# Shaping a minibinder against an Ada metal-binding domain protein

The target, an Ada DNA repair metal-binding domain-containing protein from Bacteroidota: MINHKDMGSNSEERRKVIIPLIRKGYITLAGYKKGKIYGLLTCSSGKRMEVENRVFFKNEAEATTNGYRPCGHCMKDKYEHWKREHTSKITR

The starting minibinder, 78 residues long: GSEEEELEKAIDEMAELIKKLKTASPKERRQIIIEIFVLGWGLPSRSTYKRLKSRLANDPKAMKFLRKFFIDYFADDQ

The predicted pose of the binder on its target:
Amino acid sequence: MINHKDMGSNSEERRKVIIPLIRKGYITLAGYKKGKIYGLLTCSSGKRMEVENRVFFKNEAEATTNGYRPCGHCMKDKYEHWKREHTSKITR
Amino acid sequence: GSEEEELEKAIDEMAELIKKLKTASPKERRQIIIEIFVLGWGLPSRSTYKRLKSRLANDPKAMKFLRKFFIDYFADDQ
């Protein structure tokens, strides 16, 4: 999990770090830190996120391991599945 | 740089990526679209769209891609 704010001191510097990581597959998802929500890099809700609240994940496994749930907008089917699991109180 | 210089640099990068869509494979297209979306984070949507149109005015194929893939992303909800 990588914090957006830690990737540079301004938007240009952060883009220079982020774009290569996306091209190489090291970043495939974004997360909203305050809400513990992960979603697609192309999610329209994500474009307004502040730098202090955005994180990045390599994949869904990393996101779920860090306690993030799927976005109800861009990952609706996965969100509905996640919701059922949390209402059933699965314990292990 | 100033806020205007950062915006202009981002617009230039987006315009070049949109032009690359003309020769991109389907795999490359998905990747390029993601990069353009990321470049647009935190930018003023209406101004960004206007500046992209200006950059691409003489490239009708690139203008087609701008409209097809990015009109809703950069369209401001007034």

On the target, the site combined helical residues, including Glu12, Arg15, Ile19, Ile22, Arg23 and Lys47, with loop residues Leu41 and Thr42 and strand residues Arg54 and Phe56. The binder met it mainly through helix 2 and the following loop, with further contacts from helices 1, 3 and 4.

All structures and effects here came from prediction and may not reflect real binding. Each trial changed the best design so far, called the incumbent.

## Trial 1: K20E, I34A, E35M

Binder Lys20, in helix 1, had no steady contact. In helix 2, Ile34 lay against target Ile22 and Leu41, while Glu35 touched target Ile19 and formed a salt bridge with Arg23.

Together, the changes greatly improved predicted binding and were carried forward. Glu20 took over the bridge to target Arg23, Met35 settled against Ile19, Ile22 and Arg23, and Ala34 kept only Leu41. Binder Val38 also reached target Ile22 and Gln31 hydrogen-bonded to the Arg23 backbone, though Ser45 lost its bond to target Lys47. Moving the charge to helix 1 probably let a greasy side chain cover the isoleucines, but no change was tested alone.

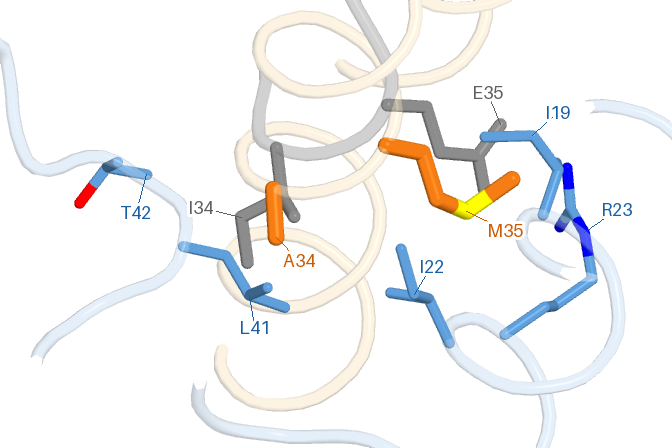
E35M and I34A near target Ile19, Ile22, Arg23 and Leu41, with old side chains gray, new ones orange and target residues blue. Here and below, any dashes link polar atoms that lie close in one sampled model; some don't hold up in repeat predictions, and the text doesn't count them.

## Trial 2: Q31R, L43F

Binder Gln31, in helix 2, hydrogen-bonded to the backbone of target Arg23. Leu43, in the binder's loop, had no lasting partner.

It would seem that the pair left predicted affinity higher, and this variant became the incumbent. Arg31 kept the backbone bond, and Phe43 rested against target Arg15, while binder Trp41 lost touch with target Leu41. Aromatic rings pack well against arginine, which could explain the gain, although Arg31 may have contributed.

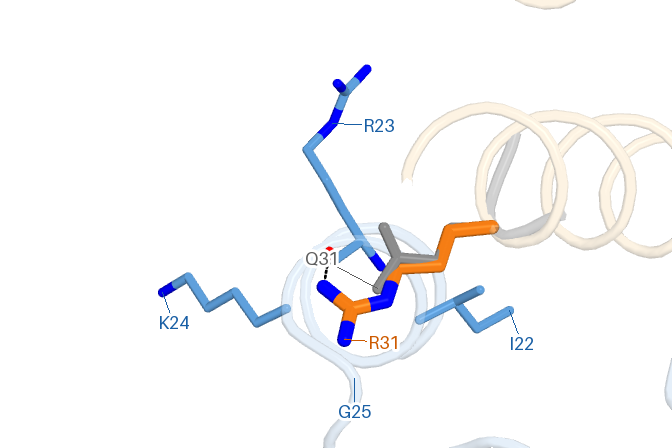
Q31R beside target Ile22, Arg23, Lys24 and Gly25.

## Trial 3: E20Q, M35H, L39N

Binder Glu20 paired with target Arg23, Met35 covered Ile19, Ile22 and Arg23, and Leu39, in helix 2, leaned on Ile19.

It seems that this variant bound far less strongly than the incumbent in the model, which could not place it reliably. There were no contacts to interpret, but neutralizing the acid while making the partners of target Ile19 polar plausibly removed both electrostatic and hydrophobic support.

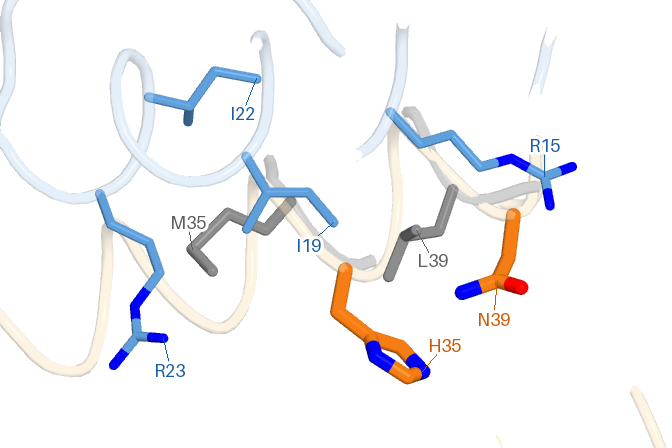
M35H and L39N with target Arg15, Ile19, Ile22 and Arg23.

## Trial 4: L17S, V38M, F43L

Binder Leu17, in helix 1, grazed target Arg23. Val38, in helix 2, sat among target Ile19, Ile22 and Leu41, and Phe43 lay on Arg15.

The modelled interaction lost much of its strength against the incumbent. Met38 kept target Ile22 and reached Phe56 but left Ile19 and Leu41. Leu43 only brushed Arg15, and Ser17 had no steady partner. Binder Trp41 gained a bond to the target Lys47 backbone, while Lys9 lost its bridge to target Glu12. Methionine may have been too long here, and Ser17 may have loosened the binder's own packing.

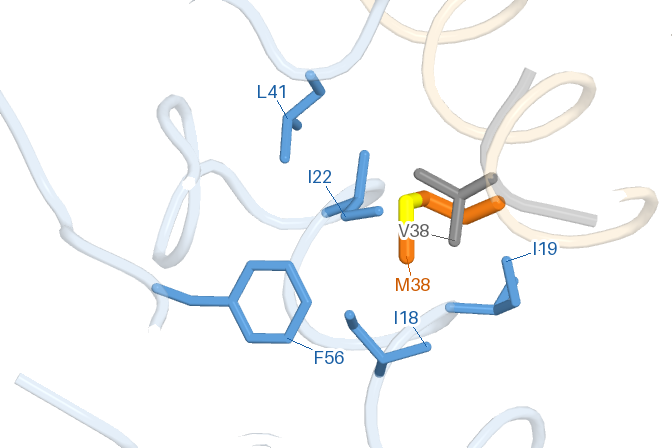
V38M among target Ile19, Ile22, Leu41 and Phe56.

## Trial 5: R31N, W41D, D77T

Binder Arg31 bonded to the target Arg23 backbone. In the binder's loops, Trp41 nestled against target His4, Lys47, Arg54 and Phe56, and Asp77 bridged to Lys47 and Arg48.

These changes sharply weakened predicted binding. Asp41 held nothing steadily, Asn31 skimmed target Ile22 and Arg23, and Thr77 touched Ser44 instead of the basic pair. Binder Val38, Phe43 and Tyr73 also lost interactions. Removing the broad tryptophan ring was a likely cause, though the lost polar bonds could have mattered too.

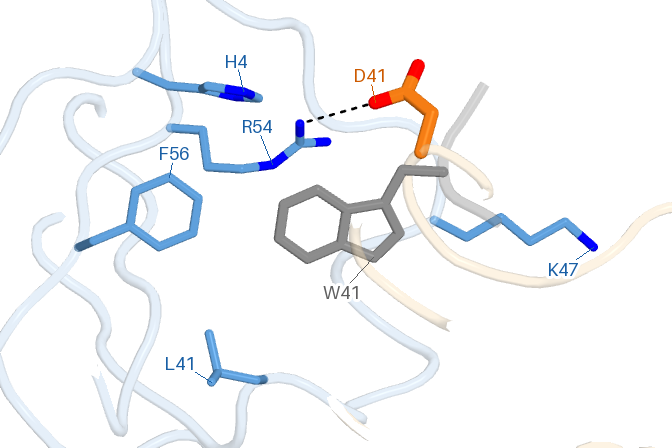
W41D with target His4, Lys47, Arg54 and Phe56.

## Trial 6: E6D, F37Y

Binder Glu6, in helix 1, sat near the similarly charged target Glu12. Phe37, in helix 2, rested on target Thr42.

It would seem that these changes left computed affinity about where it was, so the incumbent stayed. Asp6 still faced the target's acid, and Tyr37 still lay on Thr42. Both swaps preserved the essential chemistry, which probably explained the tie.

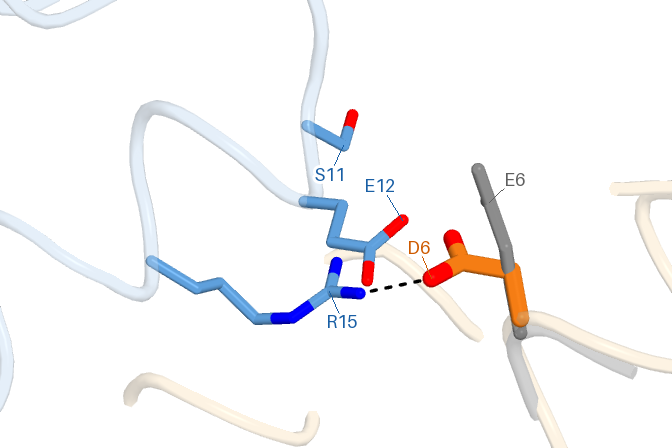
E6D near target Ser11, Glu12 and Arg15.

## Trial 7: E13N, I33F, Y73R

Binder Glu13, in helix 1, had no steady partner in the incumbent, and Ile33, in helix 2, grazed target Thr42. Tyr73, in helix 4, lay against target Ser44 and Lys47, with a backbone hydrogen bond to the lysine.

It seems that the variant bound less strongly than the incumbent in the prediction. Arg73 moved to target Thr42, while Asn13 and Phe33 added nothing. Binder Phe37 gained target Cys43 and Lys47, but Val38 lost Leu41. A positive side chain was probably a poor replacement for a ring lying beside lysine.

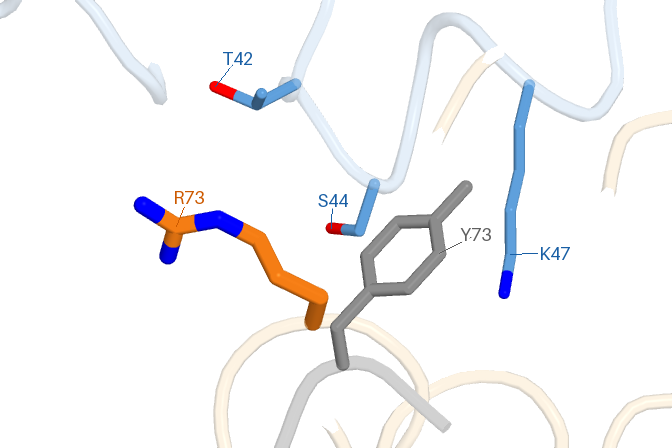
Y73R with target Thr42, Ser44 and Lys47.

## Trial 8: E20K, V38P, D77K

Binder Glu20 paired with target Arg23, and Asp77 with Lys47 and Arg48. Val38 sat among target Ile19, Ile22 and Leu41.

The predicted interaction lost a great deal of strength, and no trustworthy binding arrangement emerged. The new lysines would have faced positive target residues, and proline, lacking a backbone NH, could have distorted helix 2. Any of these might have been enough.

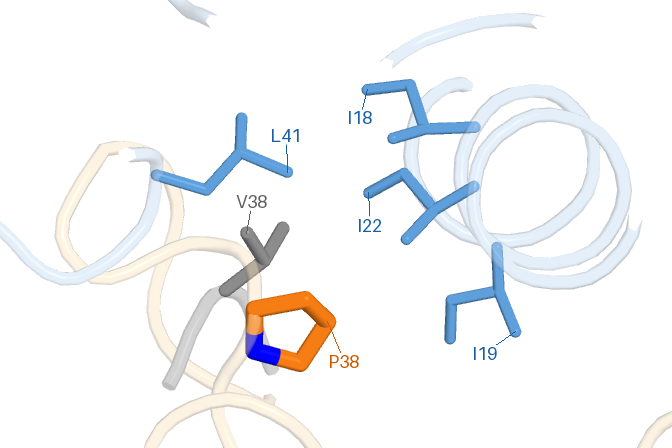
V38P beside target Ile18, Ile19, Ile22 and Leu41.

## Trial 9: F37Y, G40S

Binder Phe37 touched target Thr42, whereas Gly40, at the end of helix 2, made no lasting contact.

The pair had essentially no effect on predicted binding and was not kept. Tyr37 stayed on target Thr42, and Ser40 found no regular partner. Apparently the added hydroxyls fitted without contributing anything useful.

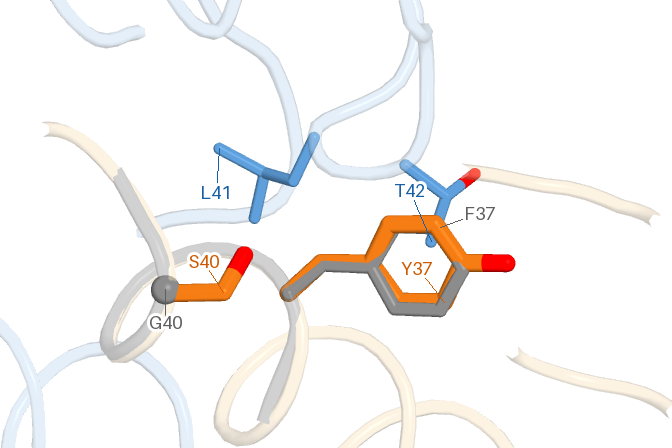
F37Y and G40S near target Leu41 and Thr42.

## Trial 10: K9Y, E20D, A34V

In helix 1, binder Lys9 bridged to target Glu12 and Glu20 to Arg23. Ala34 touched target Leu41.

It would seem that these changes left modelled affinity much lower. Tyr9 hardly met Glu12, and Asp20 made no steady contact, suggesting that aspartate had the charge but lacked the reach. Val34 touched target Ile22 as well as Leu41, yet binder Val38 lost Leu41. The extra bulk may only have displaced a neighbour while the helix 1 bridges disappeared.

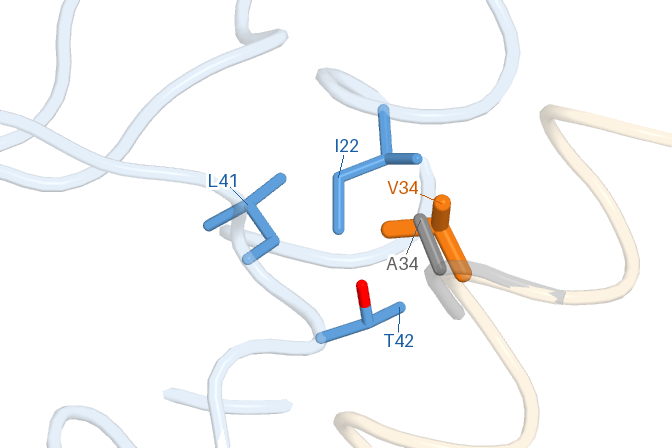
A34V with target Ile22, Leu41 and Thr42.

## Trial 11: E20R, F37M, L39F

Binder Glu20 bridged to target Arg23, Phe37 lay on Thr42, and Leu39 leaned on Ile19.

It seems that this variant bound far more weakly than the incumbent in the model. Arg20 put positive charge beside target Arg23. Met37 kept Thr42, and Phe39 reached Arg15 as well as Ile19. Binder Ile33 gained target Thr42, and Val38 exchanged Leu41 for Ile18. Turning attraction into repulsion likely outweighed the added packing, though the helix 2 changes may also have hurt.

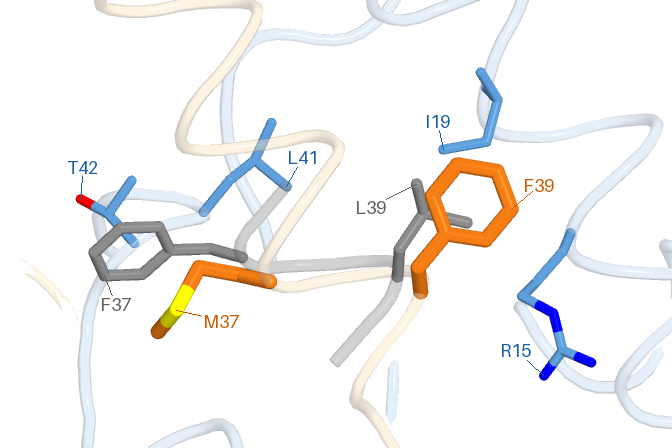
L39F and F37M near target Arg15, Ile19, Leu41 and Thr42.

## Trial 12: L39P, S45D

Binder Leu39 rested on target Ile19, and Ser45, in helix 3, brushed Lys47.

The computed interaction lost considerable strength against the incumbent, and the binder shifted on the target. Pro39 touched target Arg15, Ile18 and Ile19, while Asp45 found no steady partner. Binder Glu13, Ile33 and Ala34 gained contacts, but Lys9 lost target Glu12, Val38 lost Ile19, and Trp41 lost His4. Proline may have bent the end of helix 2, unsettling the fit on either side.

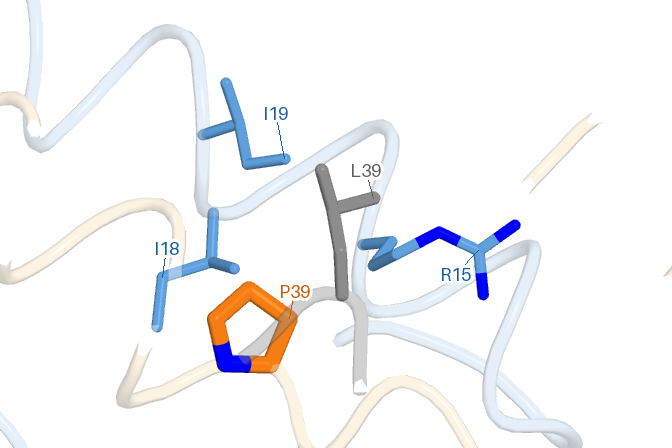
L39P with target Arg15, Ile18 and Ile19, the earlier binder overlaid on the variant's pose.

## Trial 13: E20W, Y73D, D77Y

Binder Glu20 paired with target Arg23, Tyr73 lay against Ser44 and Lys47, and Asp77 bridged to Lys47 and Arg48.

The changes weakened predicted binding. Trp20 lay on target Arg23, Asp73 bridged to Lys47, and Tyr77 rested on Arg48, while binder Glu6 packed against target Glu12. Each changed position retained a partner, perhaps softening the loss, but rings against arginines apparently did not make up for the original bridges and Tyr73's contacts.

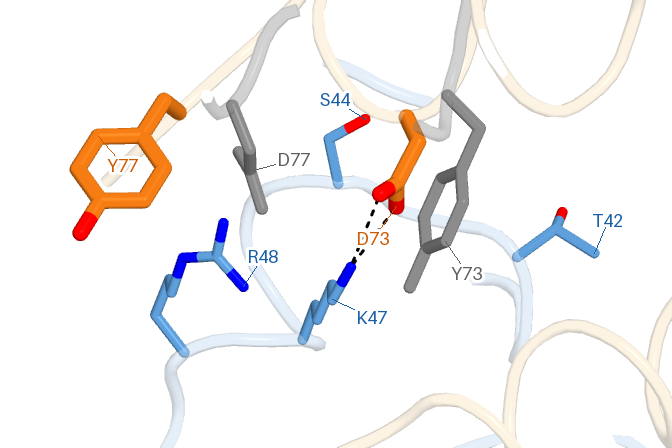
Y73D and D77Y near target Ser44, Lys47 and Arg48.

## Trial 14: E20D, F37L, G42W

Binder Glu20 bridged to target Arg23, Phe37 touched Thr42, and Gly42, in the loop, grazed Lys47.

It would seem that the changes left predicted affinity far lower. Asp20 again fell short, while Leu37 kept target Thr42. Trp42 hydrogen-bonded to target Ser11 and pressed against Arg15 and Ile18. However, binder Phe43 lost target Arg15, Val38 lost Leu41, and Lys9 lost its bridge to Glu12, against which Glu6 now packed. The bulky ring may have crowded the loop, compounding the loss at position 20.

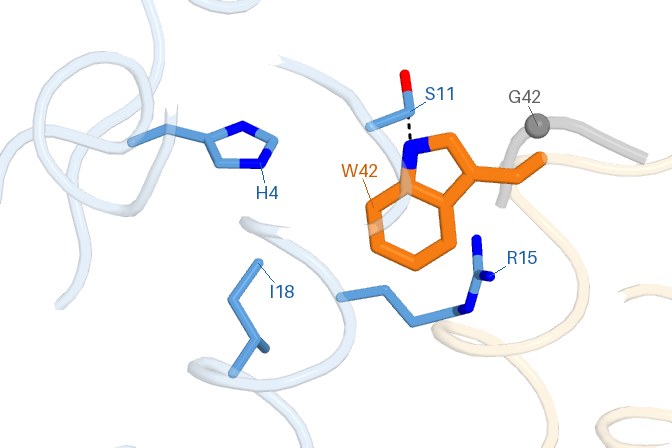
G42W with target Ser11, Arg15 and Ile18, the earlier binder overlaid on the variant's pose.

## Trial 15: L7M, F37Y

Binder Leu7, in helix 1, had no regular target contact, and Phe37 rested on target Thr42.

It seems that the variant bound about as strongly as the incumbent in the model, and it was set aside. Met7 remained unengaged, Tyr37 kept Thr42, and binder Glu6 packed against target Glu12. Such conservative swaps probably disturbed little.

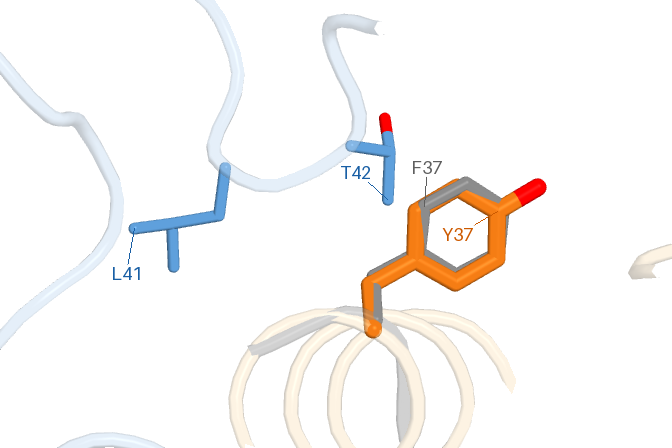
F37Y beside target Leu41 and Thr42.

## Trial 16: K27E, F37Y

Binder Lys27, in helix 2, had no steady partner, while Phe37 lay against target Thr42.

The predicted interaction kept roughly the incumbent's strength, and the incumbent stood. Glu27 made no lasting contact, and Tyr37 preserved the packing on Thr42. Unlike the reversals facing target Arg23, this charge reversal probably lay too far from a partner to matter.

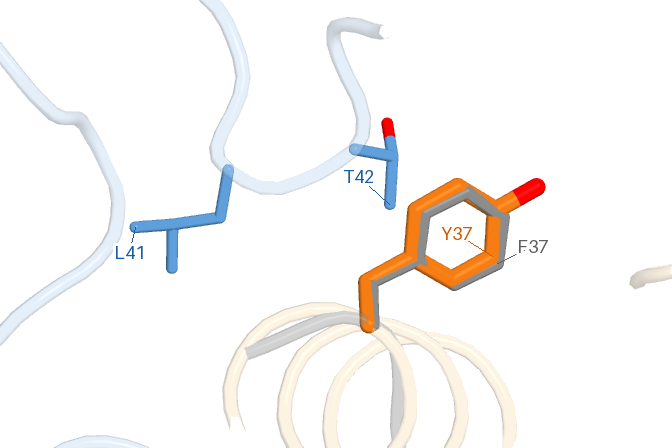
F37Y with target Leu41 and Thr42.

## What this target wants

The best design came from trial 2 and carried K20E, Q31R, I34A, E35M and L43F. It had a confidently modelled interface and was predicted to bind far better than the start.

Its sequence: GSEEEELEKAIDEMAELIKELKTASPKERRRIIAMIFVLGWGFPSRSTYKRLKSRLANDPKAMKFLRKFFIDYFADDQ

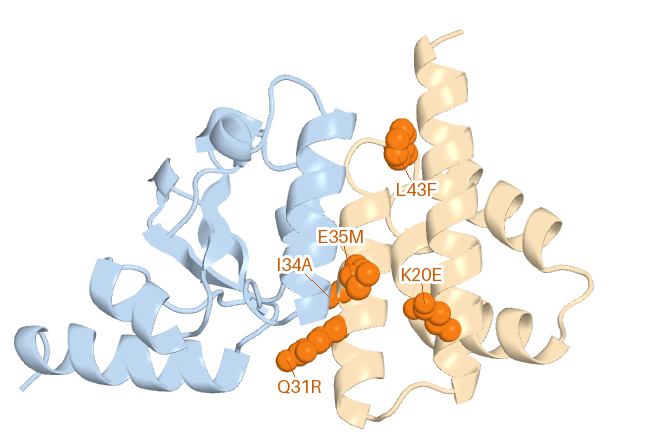
The final complex, with the target pale blue, the binder pale orange and side chains differing from the start as orange spheres.

The predictions favored a nonpolar helix 2 face over target Ile19, Ile22 and Leu41, made of small Ala34, flexible Met35, compact Val38 and Leu39. They also favored binder aromatics: Trp41 against target His4, Lys47, Arg54 and Phe56, Phe43 on Arg15, and Tyr73 beside Ser44 and Lys47. At binder position 37, phenylalanine and tyrosine served about equally against target Thr42.

Around that core, the preferred design matched charges, with Glu20 reaching target Arg23, Asp77 facing Lys47 and Arg48, and Lys9 meeting Glu12. Binder Arg31 added a bond to the target Arg23 backbone. Every variant that replaced Glu20 fared worse, including those with aspartate.

The predictions disfavored positive charges facing the target's basic residues, polar replacements in the hydrophobic core, proline in helix 2, and a bulky ring at binder position 42. Since changes always came in groups, these preferences remained inferences, with no single residue's effect isolated.